Scientist: The target is an ATPase from Cyanobacteriota, with this sequence: MARAQRTSRVLDKGQVQLLKFRSVDPKMDFGNDRSITTLAKQIEQLNTQLIDYNNTLAQVDAKKLRLDEMEKTMNDLMDQLMNGVCGKYGNDSREFEMAGGIRKSDRVRKSAQARSKTLTSVR

The starting design is an 84-residue minibinder: SAVELRGLISQLKGEYARRERVKRVALDLMAETERKKAGTGSPAAIAHAEDVLKALSEEVSQLEAKLRTTQALIDRLERELAAQ

Backbone model:
């Protein structure tokens, strides 16, 4: 789902206002950079910065998706390795516990001690 | 990536719509300036109105060129997105 892009009411107003100032005096200039030439330049600069900002937001979204995919791949691998440990050594083994698994004998005691959530030995 | 293409297409469509509105304002100001020119006998006011009309006409021409370029880019990017 696409991120909402940033817009600028100031840019929209500035584009229209530039034309209104030109209709008064095409060479409007009150000195000290107070001119329609300066305004036109600032409109172009703001527009360029807004485009760059929105492109950066799109890149952030693409990077987030890449991270999510890599996390899923890594979780799948960790599950596969835990299943392998359980299969090779058994679900009551010291090796399974060392890998972070809950041994079958320990699970029986924890279930009896009233945990409301069900835990499985392997995922 | 498709996410980046969708974002860029959306941005370009926004720019197109904004430039189209600005072009309408320029055309309206040109029409107003023509009416003012027609309603005056002052040579100085006529010359001023003609300067204004020239400047606004140049703005319209630039806007039209940018609208054409923007539409062409939108069309190209939409084809690229459809190919993904």
């Amino acid at each position: 789902m696409a991120r909402a892009q940033r817009t600028s009411r100031v840019l929209d107003k500035g584009q229209v206002q530039l034309l209104k100032f030109r209709s008064v005096d095409p060479k409007m200039d009150f000195g000290n950079d107070r001119s329609i030439t300066t305004l036109a330049k600032q409109i172009e600069q703001l527009n360029t910065q807004l485009i760059d900002y929105n492109n950066t937001l799109a890149q952030v979204d693409a990077k987030k998706l890449r991270l999510d995919e890599m996390e899923k791949t890594m979780n799948d691998l960790m599950d596969q390795l835990m299943n392998g440990v359980c299969g090779k050594y058994g679900n009551d083994s010291r090796e399974f516990e060392m890998a972070g698994g809950i041994r079958k004998s320990d699970r029986v005691r924890k279930s009896a001690q009233a945990r409301s959530k069900t835990l499985t030995s392997v995922r | 990536s498709a996410v980046e293409l969708r974002g860029l297409i959306s941005q370009l469509k926004g720019e197109y719509a904004r430039r189209e509105r600005v072009k309408r304002v320029a055309l309206d100001l040109m029409a107003e300036t023509e009416r003012k020119k027609a309603g005056t006998g002052s040579p100085a006011a006529i010359a001023h109105a003609e300067d204004v009309l020239k400047a606004l006409s140049e703005e319209v021409s630039q806007l039209e060129a940018k609208l054409r370029t923007t539409q062409a880019l939108i069309d190209r990017l939409e084809r690229e997105l459809a190919a993904q």

All structures and binding effects here are computed estimates that experiments would have to confirm.

How does the first candidate, with the binder swap V25W, fare?

Colleague: It is predicted to bind worse than the start. Val25, on the binder's first helix, nestles against the target's Val16 and Leu19. With tryptophan there, the model cannot place the binder reliably, perhaps because the large ring does not fit where valine does. Valine stays.

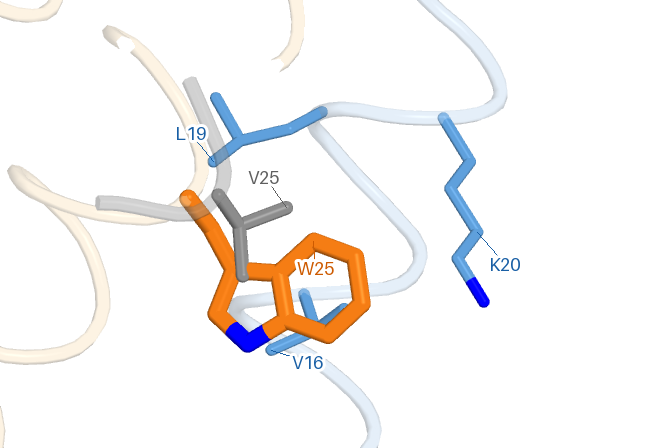
V25W beside target Val16, Leu19 and Lys20, with the old side chain gray, the new one orange and target residues blue. Throughout, dashed lines are the polar contacts of just the one model drawn; the description keeps to bonds found in a majority of the models.

Scientist: What about Q11N, on the same helix?

Colleague: That ranks better and becomes the best design so far. Gln11 touches target Ile51 and hydrogen-bonds to Asn55. Asn11 leaves Ile51 but keeps the Asn55 bond, and adds bonds to target Gln5 and the backbone of Asn54. The shorter amide seems better placed among these polar groups. Nearby, binder Val3, Leu8 and Ser10 gain contacts, while binder Val22 loses touch with target Leu19.

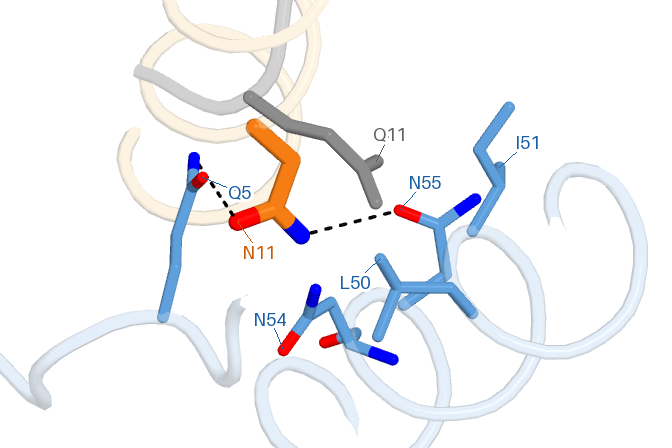
Q11N among target Gln5, Ile51, Asn54 and Asn55.

Scientist: And G7P together with E15M?

Colleague: The pair is predicted to diminish binding, so neither is kept. Met15 lies against target Ile51 as glutamate does, and position 7 only grazes the target either way. However, binder Val3, Glu4 and Leu8 lose contacts with target Asp61, Gln59 and Asn55. Proline may distort the first helix, though its effect is not separated from methionine's.

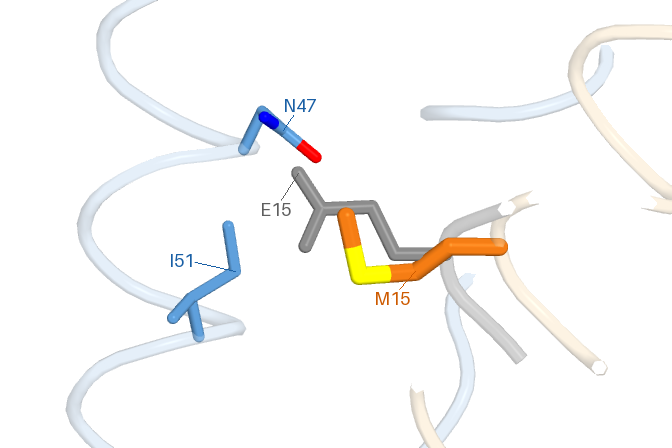
E15M near target Asn47 and Ile51.

Scientist: What happens with E4L and L12A?

Colleague: They are predicted to stabilize the complex, and both carry forward. Glu4 touches target Gln59, whereas Leu4 also covers Ala58, a small nonpolar surface that plausibly suits leucine. Binder Ser10 gains a hydrogen bond to target Gln5. Position 12 has no lasting contact before or after, but it could still share the credit.

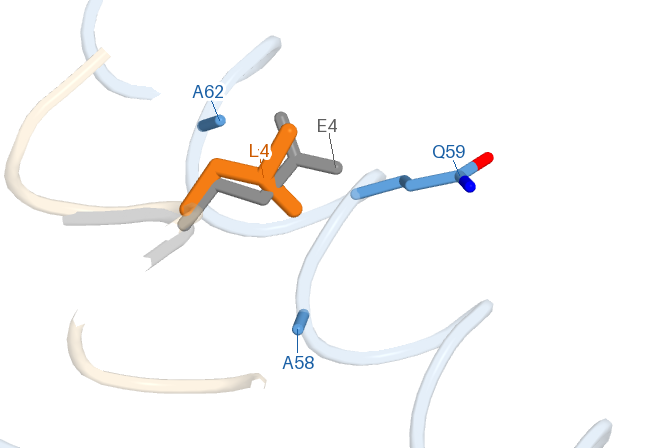
E4L alongside target Ala58, Gln59 and Ala62.

Scientist: How about L4F, N11D and E59D?

Colleague: This candidate ranks worse and is set aside. Phe4 keeps leucine's partners, and Asp59, on the second helix, keeps the salt bridge to target Arg22. Asp11 still touches target Asn54 but loses the hydrogen bonds to its backbone and to Asn55. Aspartate lacks asparagine's side-chain donor, which may explain the decline, although all three swaps arrive together.

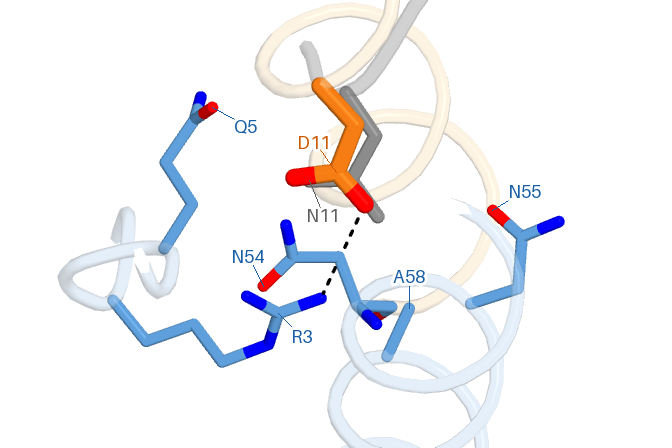
N11D with target Gln5, Asn54 and Asn55.

Scientist: What do V52S, A55M and L56A do on the second helix?

Colleague: By the model, they make the design less likely to bind, so they are dropped. Val52 rests against target Ser23 and the loop residue Pro26; serine trades that for a hydrogen bond to the Ser23 backbone. Met55 still meets Pro26, while Ala56 loses leucine's faint contact with target Leu19 and Ser23. Binder Ser10 and Asn11 also lose contacts with target Gln5. The new bond may not repay the lost packing.

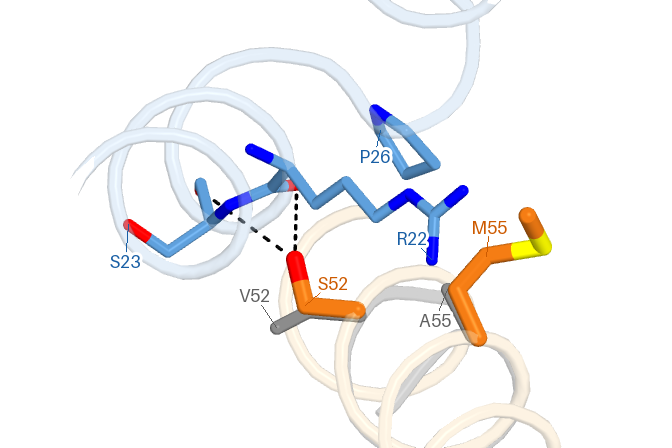
V52S and A55M near target Arg22, Ser23 and Pro26.

Scientist: And the combination of E15N, R19Y and K66Y?

Colleague: It is predicted to boost binding, giving a new best design so far. Asn15 retains the contact with target Ile51. Arg19 only brushes the target, whereas Tyr19 hydrogen-bonds to its Asn47. Tyr66 replaces a salt bridge to target Glu44 with a hydrogen bond. Binder Asn11 and Arg18 also gain bonds to target Gln5 and Gln15, respectively. The wider polar network probably helps, but no single swap can claim the gain.

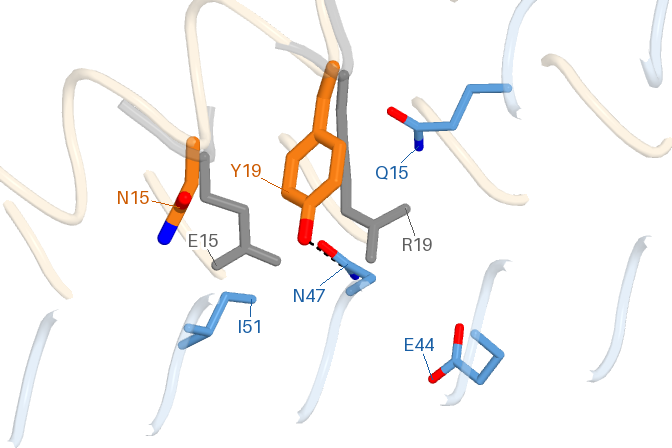
R19Y and E15N with target Gln15, Glu44, Asn47 and Ile51.

Scientist: What does E59F do alone?

Colleague: It is predicted to destabilize the complex, so Glu59 remains. Glutamate lies against target Leu19 and Arg22 and pairs with the arginine's charge. Phenylalanine keeps only Leu19, and binder Arg18 and Leu56 lose contacts too. Leaving Arg22 without a polar partner is a likely cost.

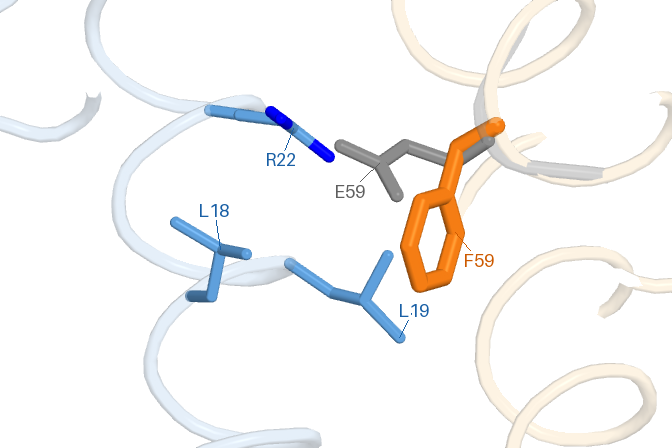
E59F beside target Leu18, Leu19 and Arg22.

Scientist: How does L29I compare?

Colleague: It ranks about the same, and leucine stays. Both isomers reach from the first helix to target Leu19 and Lys20, so this patch appears to accept either branching pattern. Binder Asn11 loses some packing against target Gln5 without evident cost.

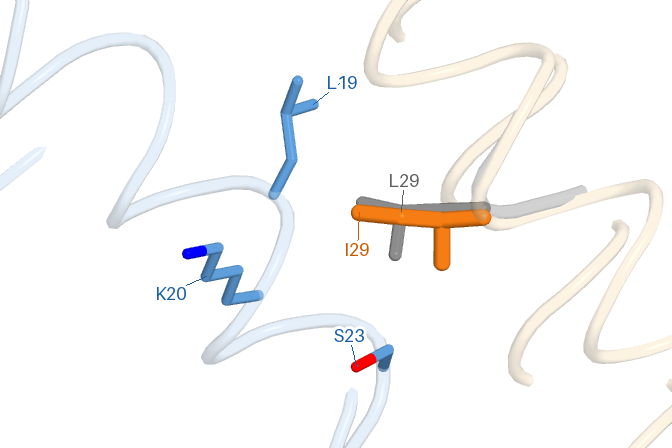
L29I near target Leu19, Lys20 and Ser23.

Scientist: What about N11L, R18H and A26Y?

Colleague: That candidate is predicted to bind far worse and is discarded. No dependable bound arrangement emerges, so only the old contacts offer clues. Leucine cannot reproduce Asn11's side-chain bonds to target Gln5, Asn54 and Asn55. Histidine may fall short of target Gln15 and Asn47, which bond to binder Arg18. Tyrosine may crowd target Leu19, where little Ala26 fits. Any of these could contribute.

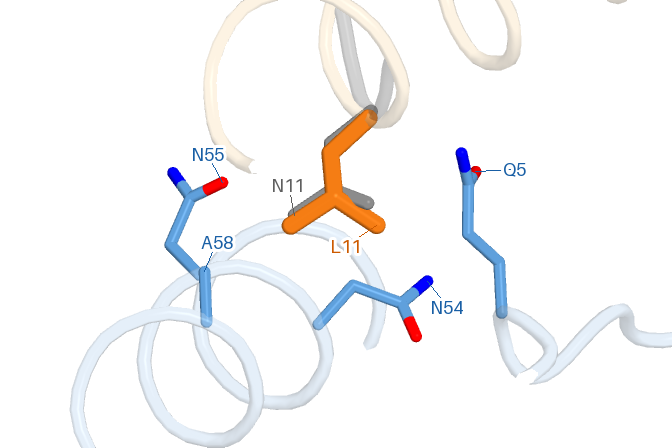
N11L laid onto the earlier design's pose, with target Gln5, Asn54 and Asn55.

Scientist: And N15D with Y66K?

Colleague: Predicted binding is essentially unchanged, so the best design so far stands. Asp15 keeps touching target Ile51 and bonds to Gln5, while binder Asn11 trades its earlier Gln5 contacts for a backbone hydrogen bond. Lys66 restores the salt bridge to target Glu44, and binder Arg18 slips off target Leu11. These exchanges may roughly cancel.

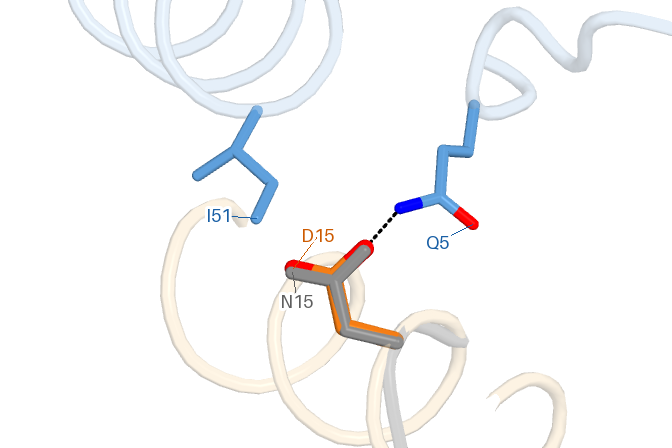
N15D with target Gln5 and Ile51.

Scientist: How do L8G and E59L fare?

Colleague: They rank far worse, and neither is kept. The model finds no convincing placement for this binder. Glycine removes the side chain that leans on target Asn55 and may loosen the first helix, while leucine cannot form Glu59's salt bridge to target Arg22. The blame cannot be divided between them.

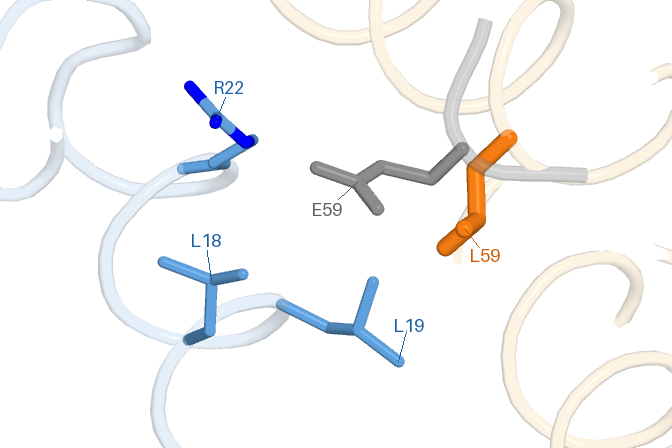
E59L laid onto the earlier design's pose, near target Leu18, Leu19 and Arg22.

Scientist: What is the effect of V52I?

Colleague: By the model, binding is about as likely as before, so valine stays. Isoleucine meets the same target residues, Ser23 and Pro26, suggesting room for an extra carbon but no reward for it. Elsewhere, binder Asn11 loses its hydrogen bond to target Gln5.

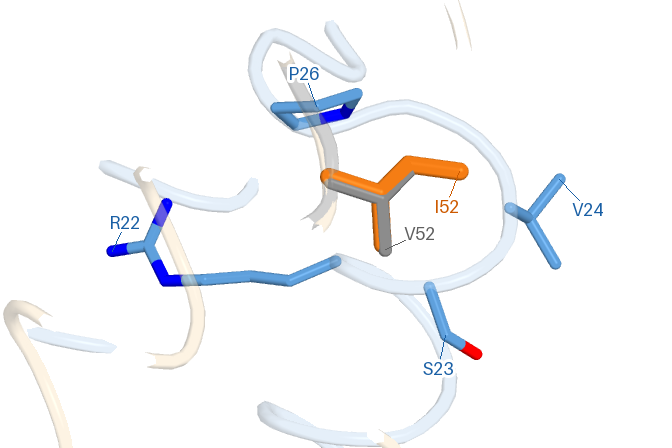
V52I beside target Ser23, Val24 and Pro26.

Scientist: And L4M plus D51K?

Colleague: This candidate ranks level with the best design so far and does not replace it. Met4 keeps target Gln59 but gives up Ala58. Binder position 51 only skims target Pro26 with either charge, which may be why the reversal is tolerated.

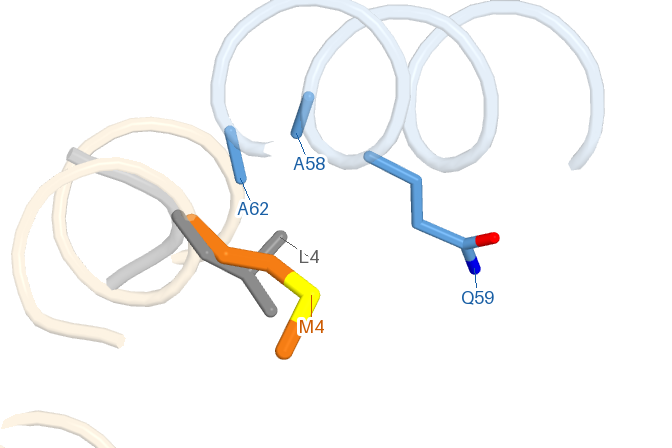
L4M alongside target Ala58, Gln59 and Ala62.

Scientist: What if A31D accompanies V52I?

Colleague: The prediction shows no real change, and neither is adopted. Binder position 31 has no persistent target contact as alanine or aspartate, and Ile52 again sits against target Ser23 and Pro26, just as valine does.

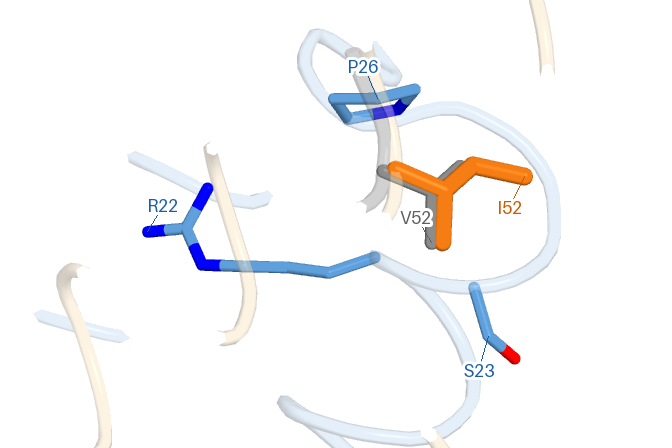
V52I with target Arg22, Ser23 and Pro26.

Scientist: How about N15D, D28E and E59S?

Colleague: They are predicted to bind about equally well, so nothing carries forward. Asp15 still touches target Ile51, position 28 stays off the interface, and binder Asn11 loses its bond to target Gln5. Ser59 gives up glutamate's packing and salt bridge but hydrogen-bonds to target Arg22. Set beside E59F, this suggests that a polar partner for the arginine can suffice without a charge, though the accompanying swaps could mask a cost.

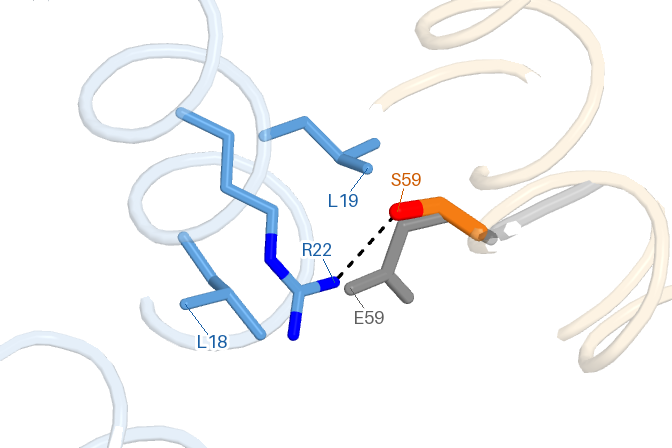
E59S near target Leu18, Leu19 and Arg22.

Scientist: Which design comes out best overall?

Colleague: The one carrying E4L, Q11N, L12A, E15N, R19Y and K66Y, which is predicted to bind far better than the start. Its sequence is: SAVLLRGLISNAKGNYARYERVKRVALDLMAETERKKAGTGSPAAIAHAEDVLKALSEEVSQLEAYLRTTQALIDRLERELAAQ

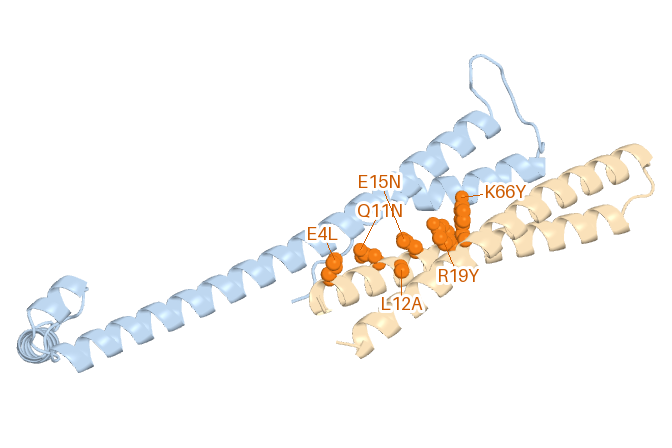
The whole final complex, with the target pale blue, the binder pale orange and side chains that differ from the start as orange spheres.

Scientist: So what does this target want from a binder?

Colleague: The predictions favor a polar network flanked by nonpolar contacts. Its best-supported member is binder Asn11, a short amide that bonds to target Gln5, Asn54 and Asn55. Binder Ser10, Arg18 and Tyr19 add bonds to target Gln5, Gln15 and Asn47, and either tyrosine or lysine at binder position 66 can engage target Glu44.

On one flank, the binder's aliphatic Val3, Leu4 and Leu8 cover the target helix from Asn55 to Leu65. On the other, binder Val25, Ala26, Leu29 and Leu56 gather around target Leu19, while binder Val52 and Ala55 meet target Pro26 and binder His48 bonds to the backbone of target Val24. Isoleucine is tolerated at binder positions 29 and 52, and position 59 appears to need a hydrogen-bond acceptor, such as glutamate, for target Arg22.

The predictions argue against tryptophan at binder position 25 and a nonpolar residue at 59. Less certainly, since those swaps come in groups, they disfavor losing the amide at 11, shrinking the nonpolar side chains at 52 and 56, or introducing proline or glycine early in the first helix.